A protein surface made largely of β-strands poses an awkward chemical problem: a partner has to cover exposed aromatic rings while also accommodating the charged and hydroxyl-bearing side chains between them. The site on this target, a bacterial DUF2190 family protein, had Y3, F39 and F113 mixed in with S5, T7, R35 and D73. All structures and outcomes here were computed rather than measured, so any predicted effect on binding may be mistaken.

The target sequence: MQYASFTTGTVVTNAAGTAEVGVVIPYRARIVEVRIVDFDGIAADNTDYVDSDVTGTTGYDSRAANQGALTADTSISLTVDPANAIVAAGGNLKFVVAKGGSGKATEAAVTWFVQPIN

The starting 75-residue minibinder: RRPLSEVVEANRDQIARAIEEIRREAAERAGIPPDSVAPEVEDIFPSEPGRYGVIVILVDADGRRFAGSAVLDLQ

Predicted structure:
Amino acid sequence: MQYASFTTGTVVTNAAGTAEVGVVIPYRARIVEVRIVDFDGIAADNTDYVDSDVTGTTGYDSRAANQGALTADTSISLTVDPANAIVAAGGNLKFVVAKGGSGKATEAAVTWFVQPIN
Amino acid sequence: RRPLSEVVEANRDQIARAIEEIRREAAERAGIPPDSVAPEVEDIFPSEPGRYGVIVILVDADGRRFAGSAVLDLQ
Repeated sequence: MQYASFTTGTVVTNAAGTAEVGVVIPYRARIVEVRIVDFDGIAADNTDYVDSDVTGTTGYDSRAANQGALTADTSISLTVDPANAIVAAGGNLKFVVAKGGSGKATEAAVTWFVQPIN
Repeated sequence: RRPLSEVVEANRDQIARAIEEIRREAAERAGIPPDSVAPEVEDIFPSEPGRYGVIVILVDADGRRFAGSAVLDLQ
């Protein structure tokens, strides 16, 4: 079974704003790996943070106790949530940026690597 | 697992073609002329034996950044 990838458009938010991007998957699939990249990086901060929802994962949270900082232009793996790793045909792969405190400016994209299921 | 540097060197032509294909496809999805989009950063990482993910950061003529990706089977 051939693997495939799906990459969102770029989310751009200011420090306090929220945003969402997504991509529709045309077939039933298992999420194998998910990576997030922020183009300017995000500093770890337990007060002013990003707490993002990413389909099929435990998400990205910039607090030091969680995923922590992102280095500019360097992708990291998110933890795939096995209970939510199967996506239906026509499902929406979403990247939702939420914020705590004043938040962090975000300019980022997410890529899902999947294995189609028949 | 083979060191990533060995895999990249052994497969440099295939990786270069993949990056070009990623650039063209990402520009097409964005509705931007492909000649106006350039790769800036390439991130290649192992997945399963022989299988690699590629994420490319791209920049358009206006300085806007976006990403594209592919899966490669490399020797």

The binder met the target with three strands. On the first, its F45 lay against target E33, R35 and F113, and its D43 hydrogen-bonded to target S75. The second supplied I55 and I57 for packing, and the third carried R65, S69 and V71.

Round 1 made four substitutions, D43→F, F45→M, P46→G and A70→V, and the modelled interface deteriorated sharply. No reliable pose emerged. The hydrogen-bonding group at binder position 43 and the ring at 45 had gone together, so neither could be singled out.

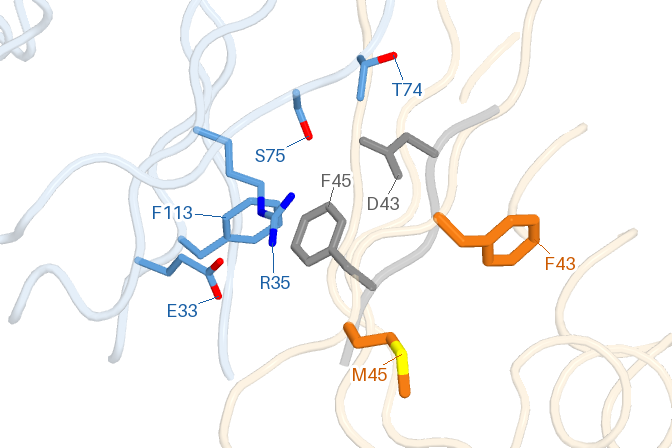
F45→M and D43→F overlaid on the earlier pose near target E33, R35, S75 and F113, with old side chains gray, new ones orange and target residues blue. Throughout, dashed lines are the polar contacts of just the one model drawn; the discussion ignores those that don't recur across predictions.

Round 2 paired D43→Q with R65→N and ranked far lower, again without a dependable pose. Binder R65 had packed against target F39 and formed salt bridges with target D40 and E107. Asparagine has neither that reach nor that charge.

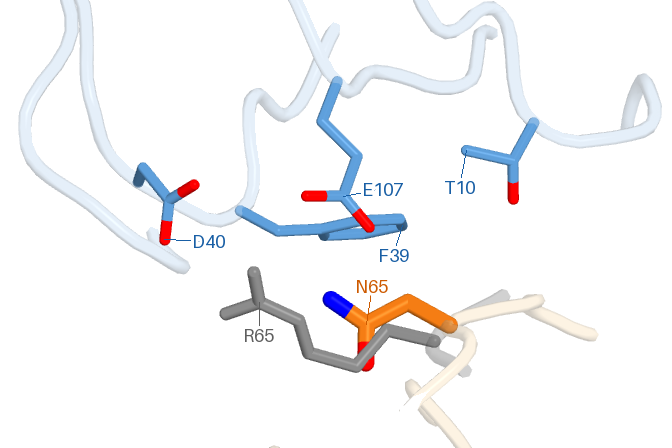
R65→N on the earlier pose, near target T10, F39, D40 and E107.

With V41→N and F66→L, round 3 was expected to be a weaker binder. The pose changed: binder V41 had rested against target D73, but N41 sat by target Y3 and F113 and hydrogen-bonded to S5. That new bond belonged to a different, less favored arrangement.

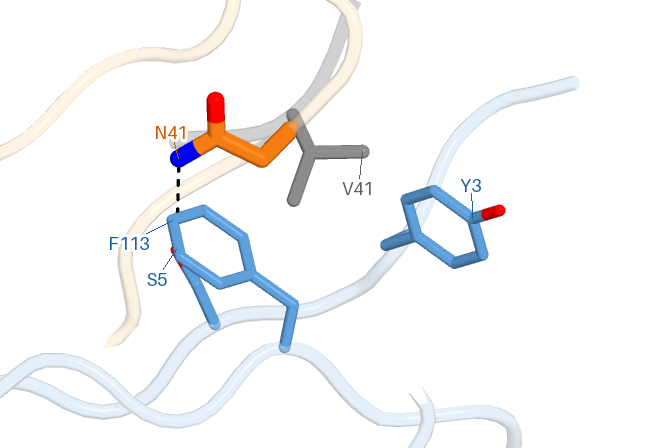
V41→N near target Y3, S5 and F113, with the old binder laid onto the new pose.

Round 4 combined D43→G with R65→N and ranked far lower. The model could not place it with confidence. Glycine left no side chain to reach target S75, but as in round 2, that loss was entangled with the loss of the arginine.

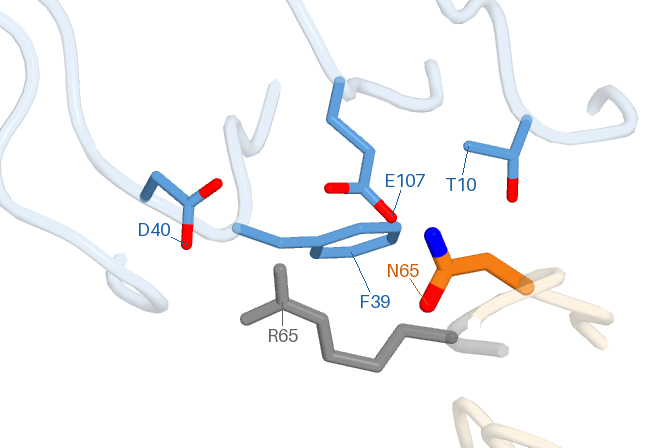
R65→N overlaid on the earlier pose beside target F39, D40 and E107.

In round 5, D43→T and F45→L made the modelled interface much worse, leaving no credible pose. Binder R65 was intact this time, so changing these two first-strand residues, which had faced target S75, R35 and F113, was damaging enough.

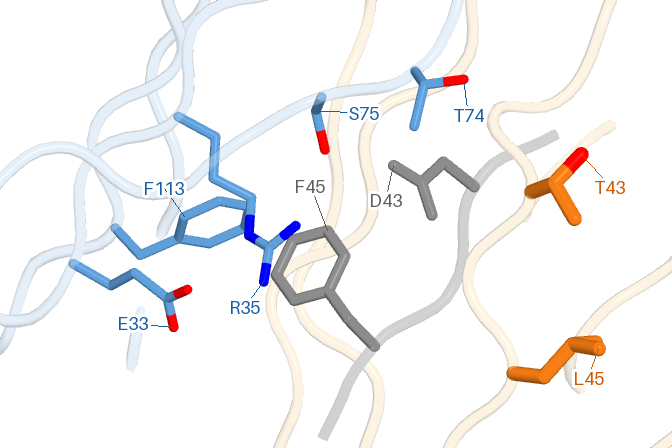
F45→L and D43→T on the earlier pose, near target R35, S75 and F113.

Round 6 tried I57→M and F66→I, giving what was expected to be a much weaker binder. Its I57 had packed against target F39 and D73, whereas M57 met R35 and F113 in a different pose. A compact, branched side chain may have held the original arrangement better.

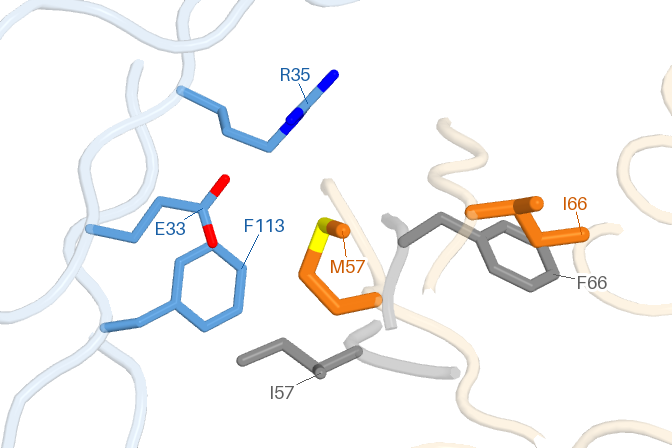
I57→M and F66→I near target E33, R35 and F113, with the old binder laid onto the new pose.

F45→T, E48→I, I57→K and S69→A came in round 7, which ranked far lower and had no trustworthy pose. Among other changes, it put a charge beside target F39 and removed the binder hydroxyl that had bonded to target S5 and T7.

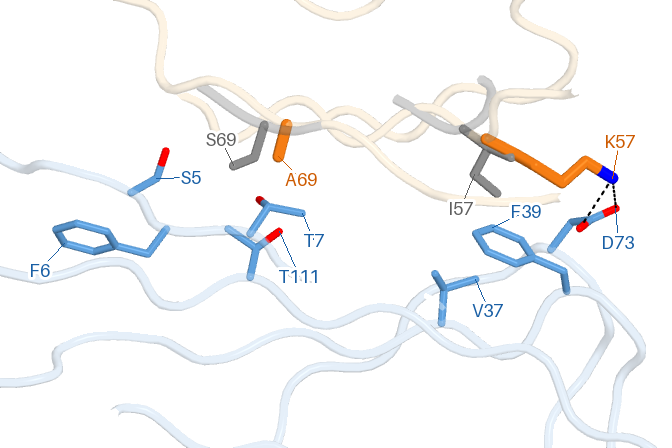
S69→A and I57→K with target S5, T7, F39 and D73.

Round 8 introduced V54→A and V71→T, and the modelled interface improved. Binder T71 kept valine's packing against target Y3, A4 and F113 and added a hydrogen bond to the Y3 backbone. Binder S47 replaced E48 as a hydrogen-bond partner of Y3, while position 54 still only grazed target F113. Both substitutions were carried forward.

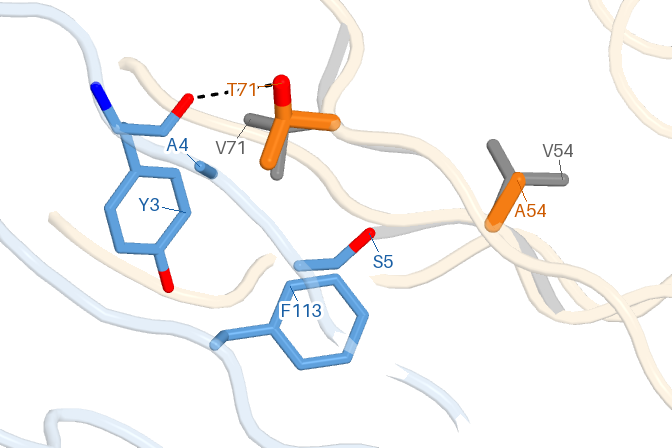
V71→T and V54→A beside target Y3, A4, S5 and F113.

Round 9 added V41→N, S47→L, I57→V and D60→S, and ranked far below the best design so far. With no convincing pose, there were no new contacts to read. Suspicion fell on V41→N, shared with round 3, though it was never tested alone.

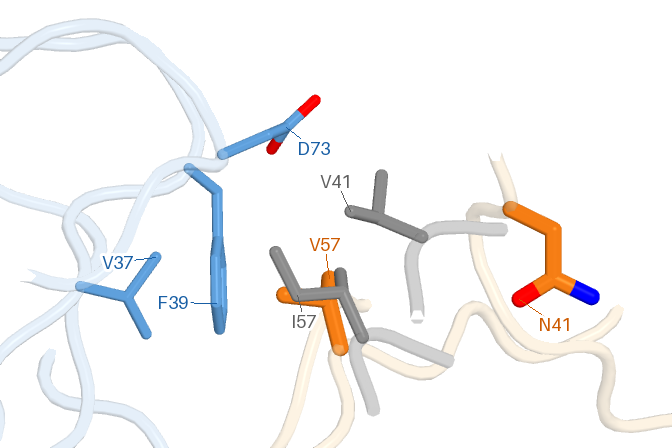
I57→V and V41→N on the earlier pose, near target V37, F39 and D73.

E48→S and R65→K, in round 10, produced what was expected to be a stronger binder. Its K65 kept the backbone hydrogen bond to target T10 and the packing on F39, but its salt bridge went to target D73 instead of D40 and E107. Binder S48 only brushed the target. The lysine may have found a better-placed charge partner, although the gain belonged to the pair, and both were kept.

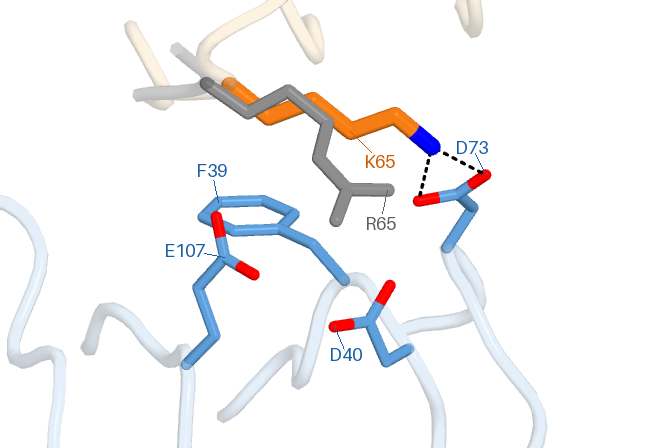
R65→K among target F39, D40, D73 and E107.

Round 11 tested I57→V with T71→V and ranked about level, so the best design so far stood. Both valines preserved the earlier packing. Losing the hydrogen bond to the target's Y3 backbone had no evident cost, which suggested that it was not the key to round 8.

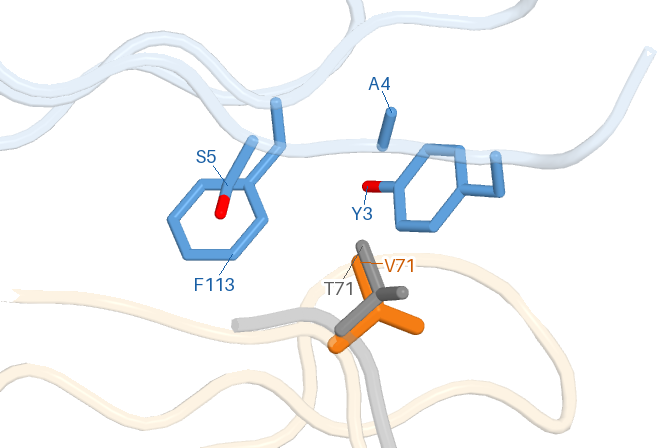
T71→V next to target Y3, A4, S5 and F113.

After A54→R and K65→G in round 12, the modelled interface deteriorated severely and no pose was reliable. Glycine could neither cover target F39 nor pair with D73, and a bulky arginine at binder position 54 may have added trouble.

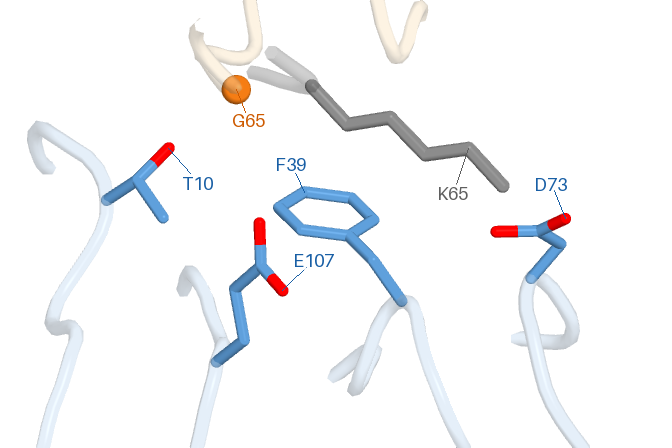
K65→G on the earlier pose, near target T10, F39 and D73.

Round 13 brought V41→A and F66→M, which left the ranking essentially unchanged and were not retained. Binder A41 had less contact with target D73, while binder I57 and A67 picked up packing on target V37 and F39, respectively. Position 66 stayed peripheral.

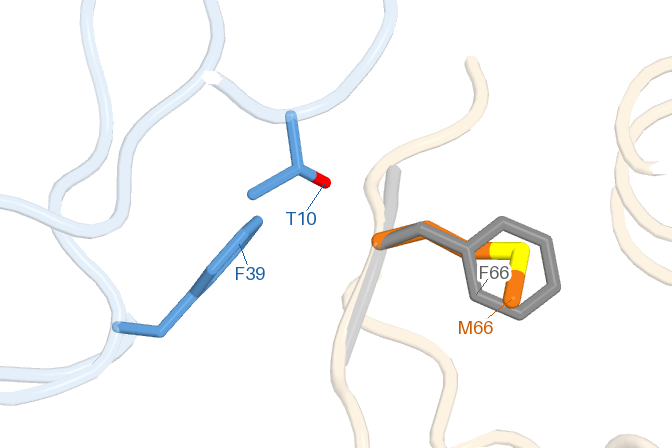
F66→M near target T10 and F39.

The round 14 design, with F45→E and I57→H, was expected to be a far weaker binder, and the model found no firm placement for it. Two hydrophobic residues that had covered target F113 and F39 became polar, probably a poor match for those rings.

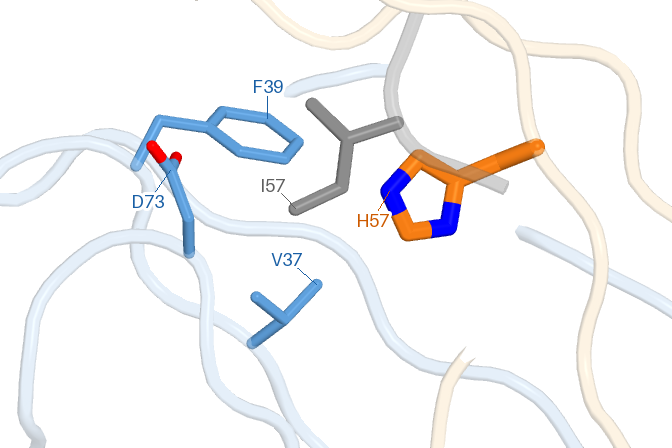
I57→H on the earlier pose, near target V37, F39 and D73.

Round 15 combined E40→H, S47→L, I57→V and T71→V, and it ranked higher. Binder E40 had made no lasting contact, but H40 packed against target D73 and hydrogen-bonded to it. Binder L47 gave up serine's hydrogen bond to target Y3 while still packing on Y3, E33 and F113. Because the two valines had been neutral in round 11, the gain probably came from removing an acid near D73, placing leucine among the rings, or both. This became the best design so far.

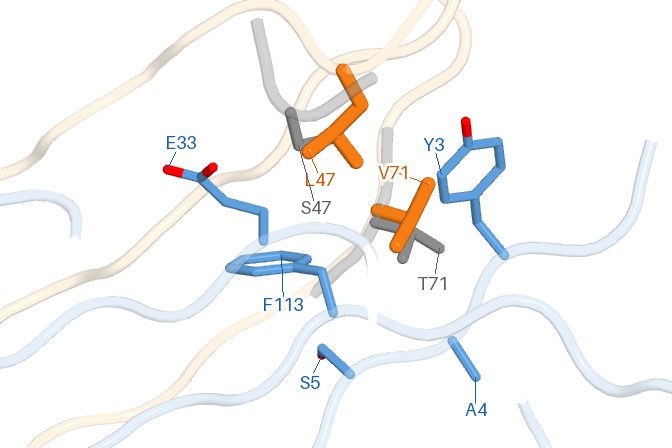
T71→V and S47→L with target Y3, A4, E33 and F113.

With S48→G, K65→R, A67→V and A70→I, round 16 saw the modelled interface deteriorate greatly. Binder V67 gained packing on target T7, V37, F39 and A109. However, G48 lost the hydrogen bond that S48 had by then formed with target Y3, and R65 kept the D73 salt bridge but lost the hydrogen bonds to target T10 and F39. Extra packing apparently did not compensate.

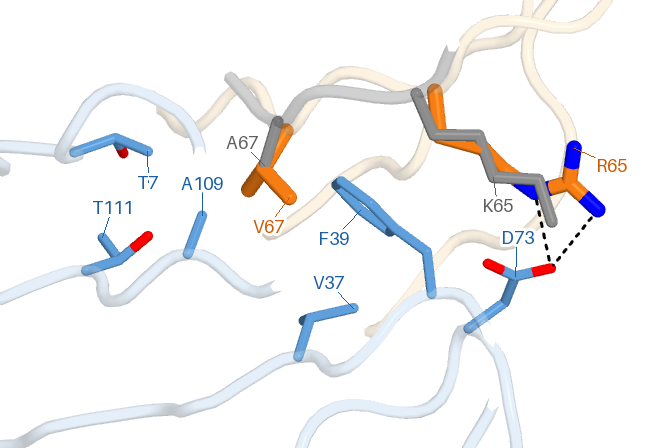
K65→R and A67→V near target T7, V37, F39, D73 and A109.

Round 17 made L47→Y and V57→W and ranked far lower. The new side chains hydrogen-bonded to the target backbone at V114 and D73, respectively. Yet Y47 no longer packed on target Y3, and binder H40 and V41 lost contact with D73, as though the larger rings had displaced their neighbors.

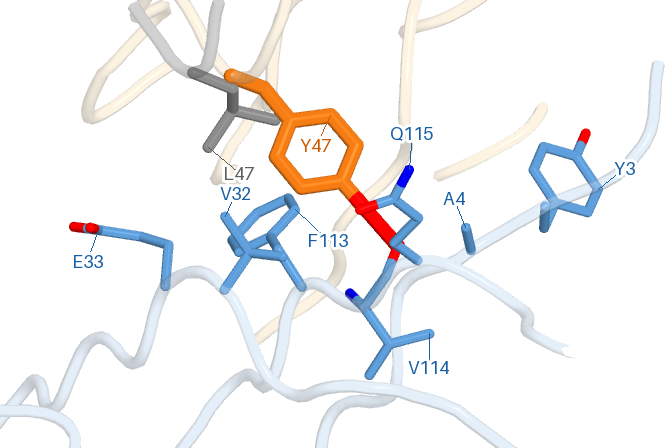
L47→Y among target Y3, V32, F113 and V114.

F45→I and V71→A, in round 18, left the modelled interface about as good as before and were not adopted. Binder I45 still packed on target R35 and F113, so a ring was not essential there. Binder A71 no longer reached F113, but A70 gained a backbone hydrogen bond to target S5.

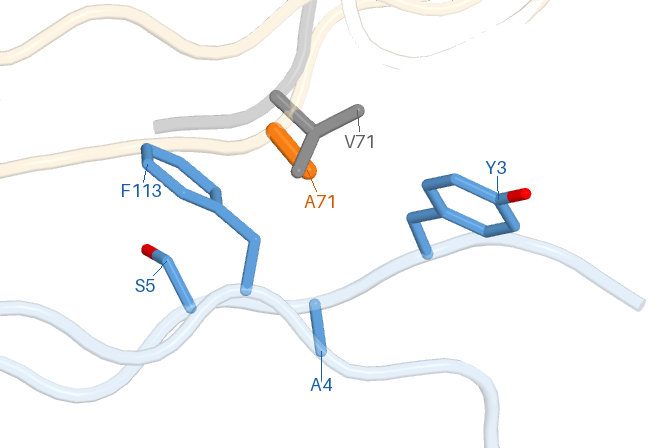
V71→A beside target Y3, A4, S5 and F113.

Round 19 tried R29→Y, R51→L, K65→L and F66→L, yielding what was expected to be a much weaker binder. Its L65 still packed on target F39 but could not form the salt bridge to D73, and binder S48 lost its hydrogen bond to target Y3. Binder L51 still touched Y3, while Y29 and L66 made no steady contact. The missing charge at 65 was a plausible cause, though not an isolated one.

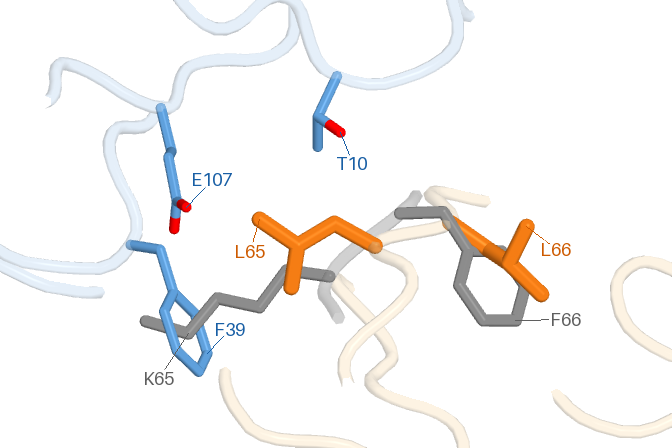
K65→L and F66→L near target T10, F39 and E107, with the old binder laid onto the new pose.

The best design overall came from round 15. It ranked far higher than the start, had a confidently predicted interface, and differed by E40→H, S47→L, E48→S, V54→A, I57→V and R65→K.

Its sequence: RRPLSEVVEANRDQIARAIEEIRREAAERAGIPPDSVAPHVEDIFPLSPGRYGAIVVLVDADGRKFAGSAVLDLQ

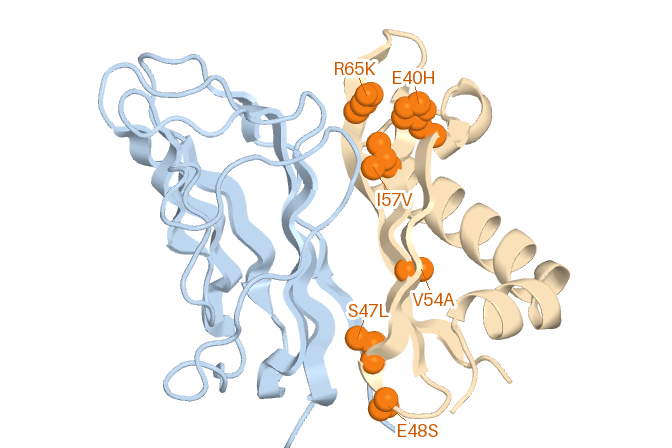
The final complex, with the target pale blue, the binder pale orange and side chains that differ from the start as orange spheres.

For this target, the predictions favored moderately sized hydrophobic side chains over the exposed rings. Around target Y3 and F113, that meant binder F or I at 45, L47, I55, and a small residue such as V, T or A at 71. Against target F39, it meant I or V at binder position 57.

They also favored well-placed polar partners: binder H40 and K65 for target D73, D43 for target R35 and S75, S48 for target Y3, and S69 for target S5 and T7. Since substitutions always came in groups, these preferences remain inferences. Every design that replaced binder D43, removed the positive charge at 65, put asparagine at 41, or placed a long, bulky or polar residue at 57 ranked lower, making those the changes to avoid.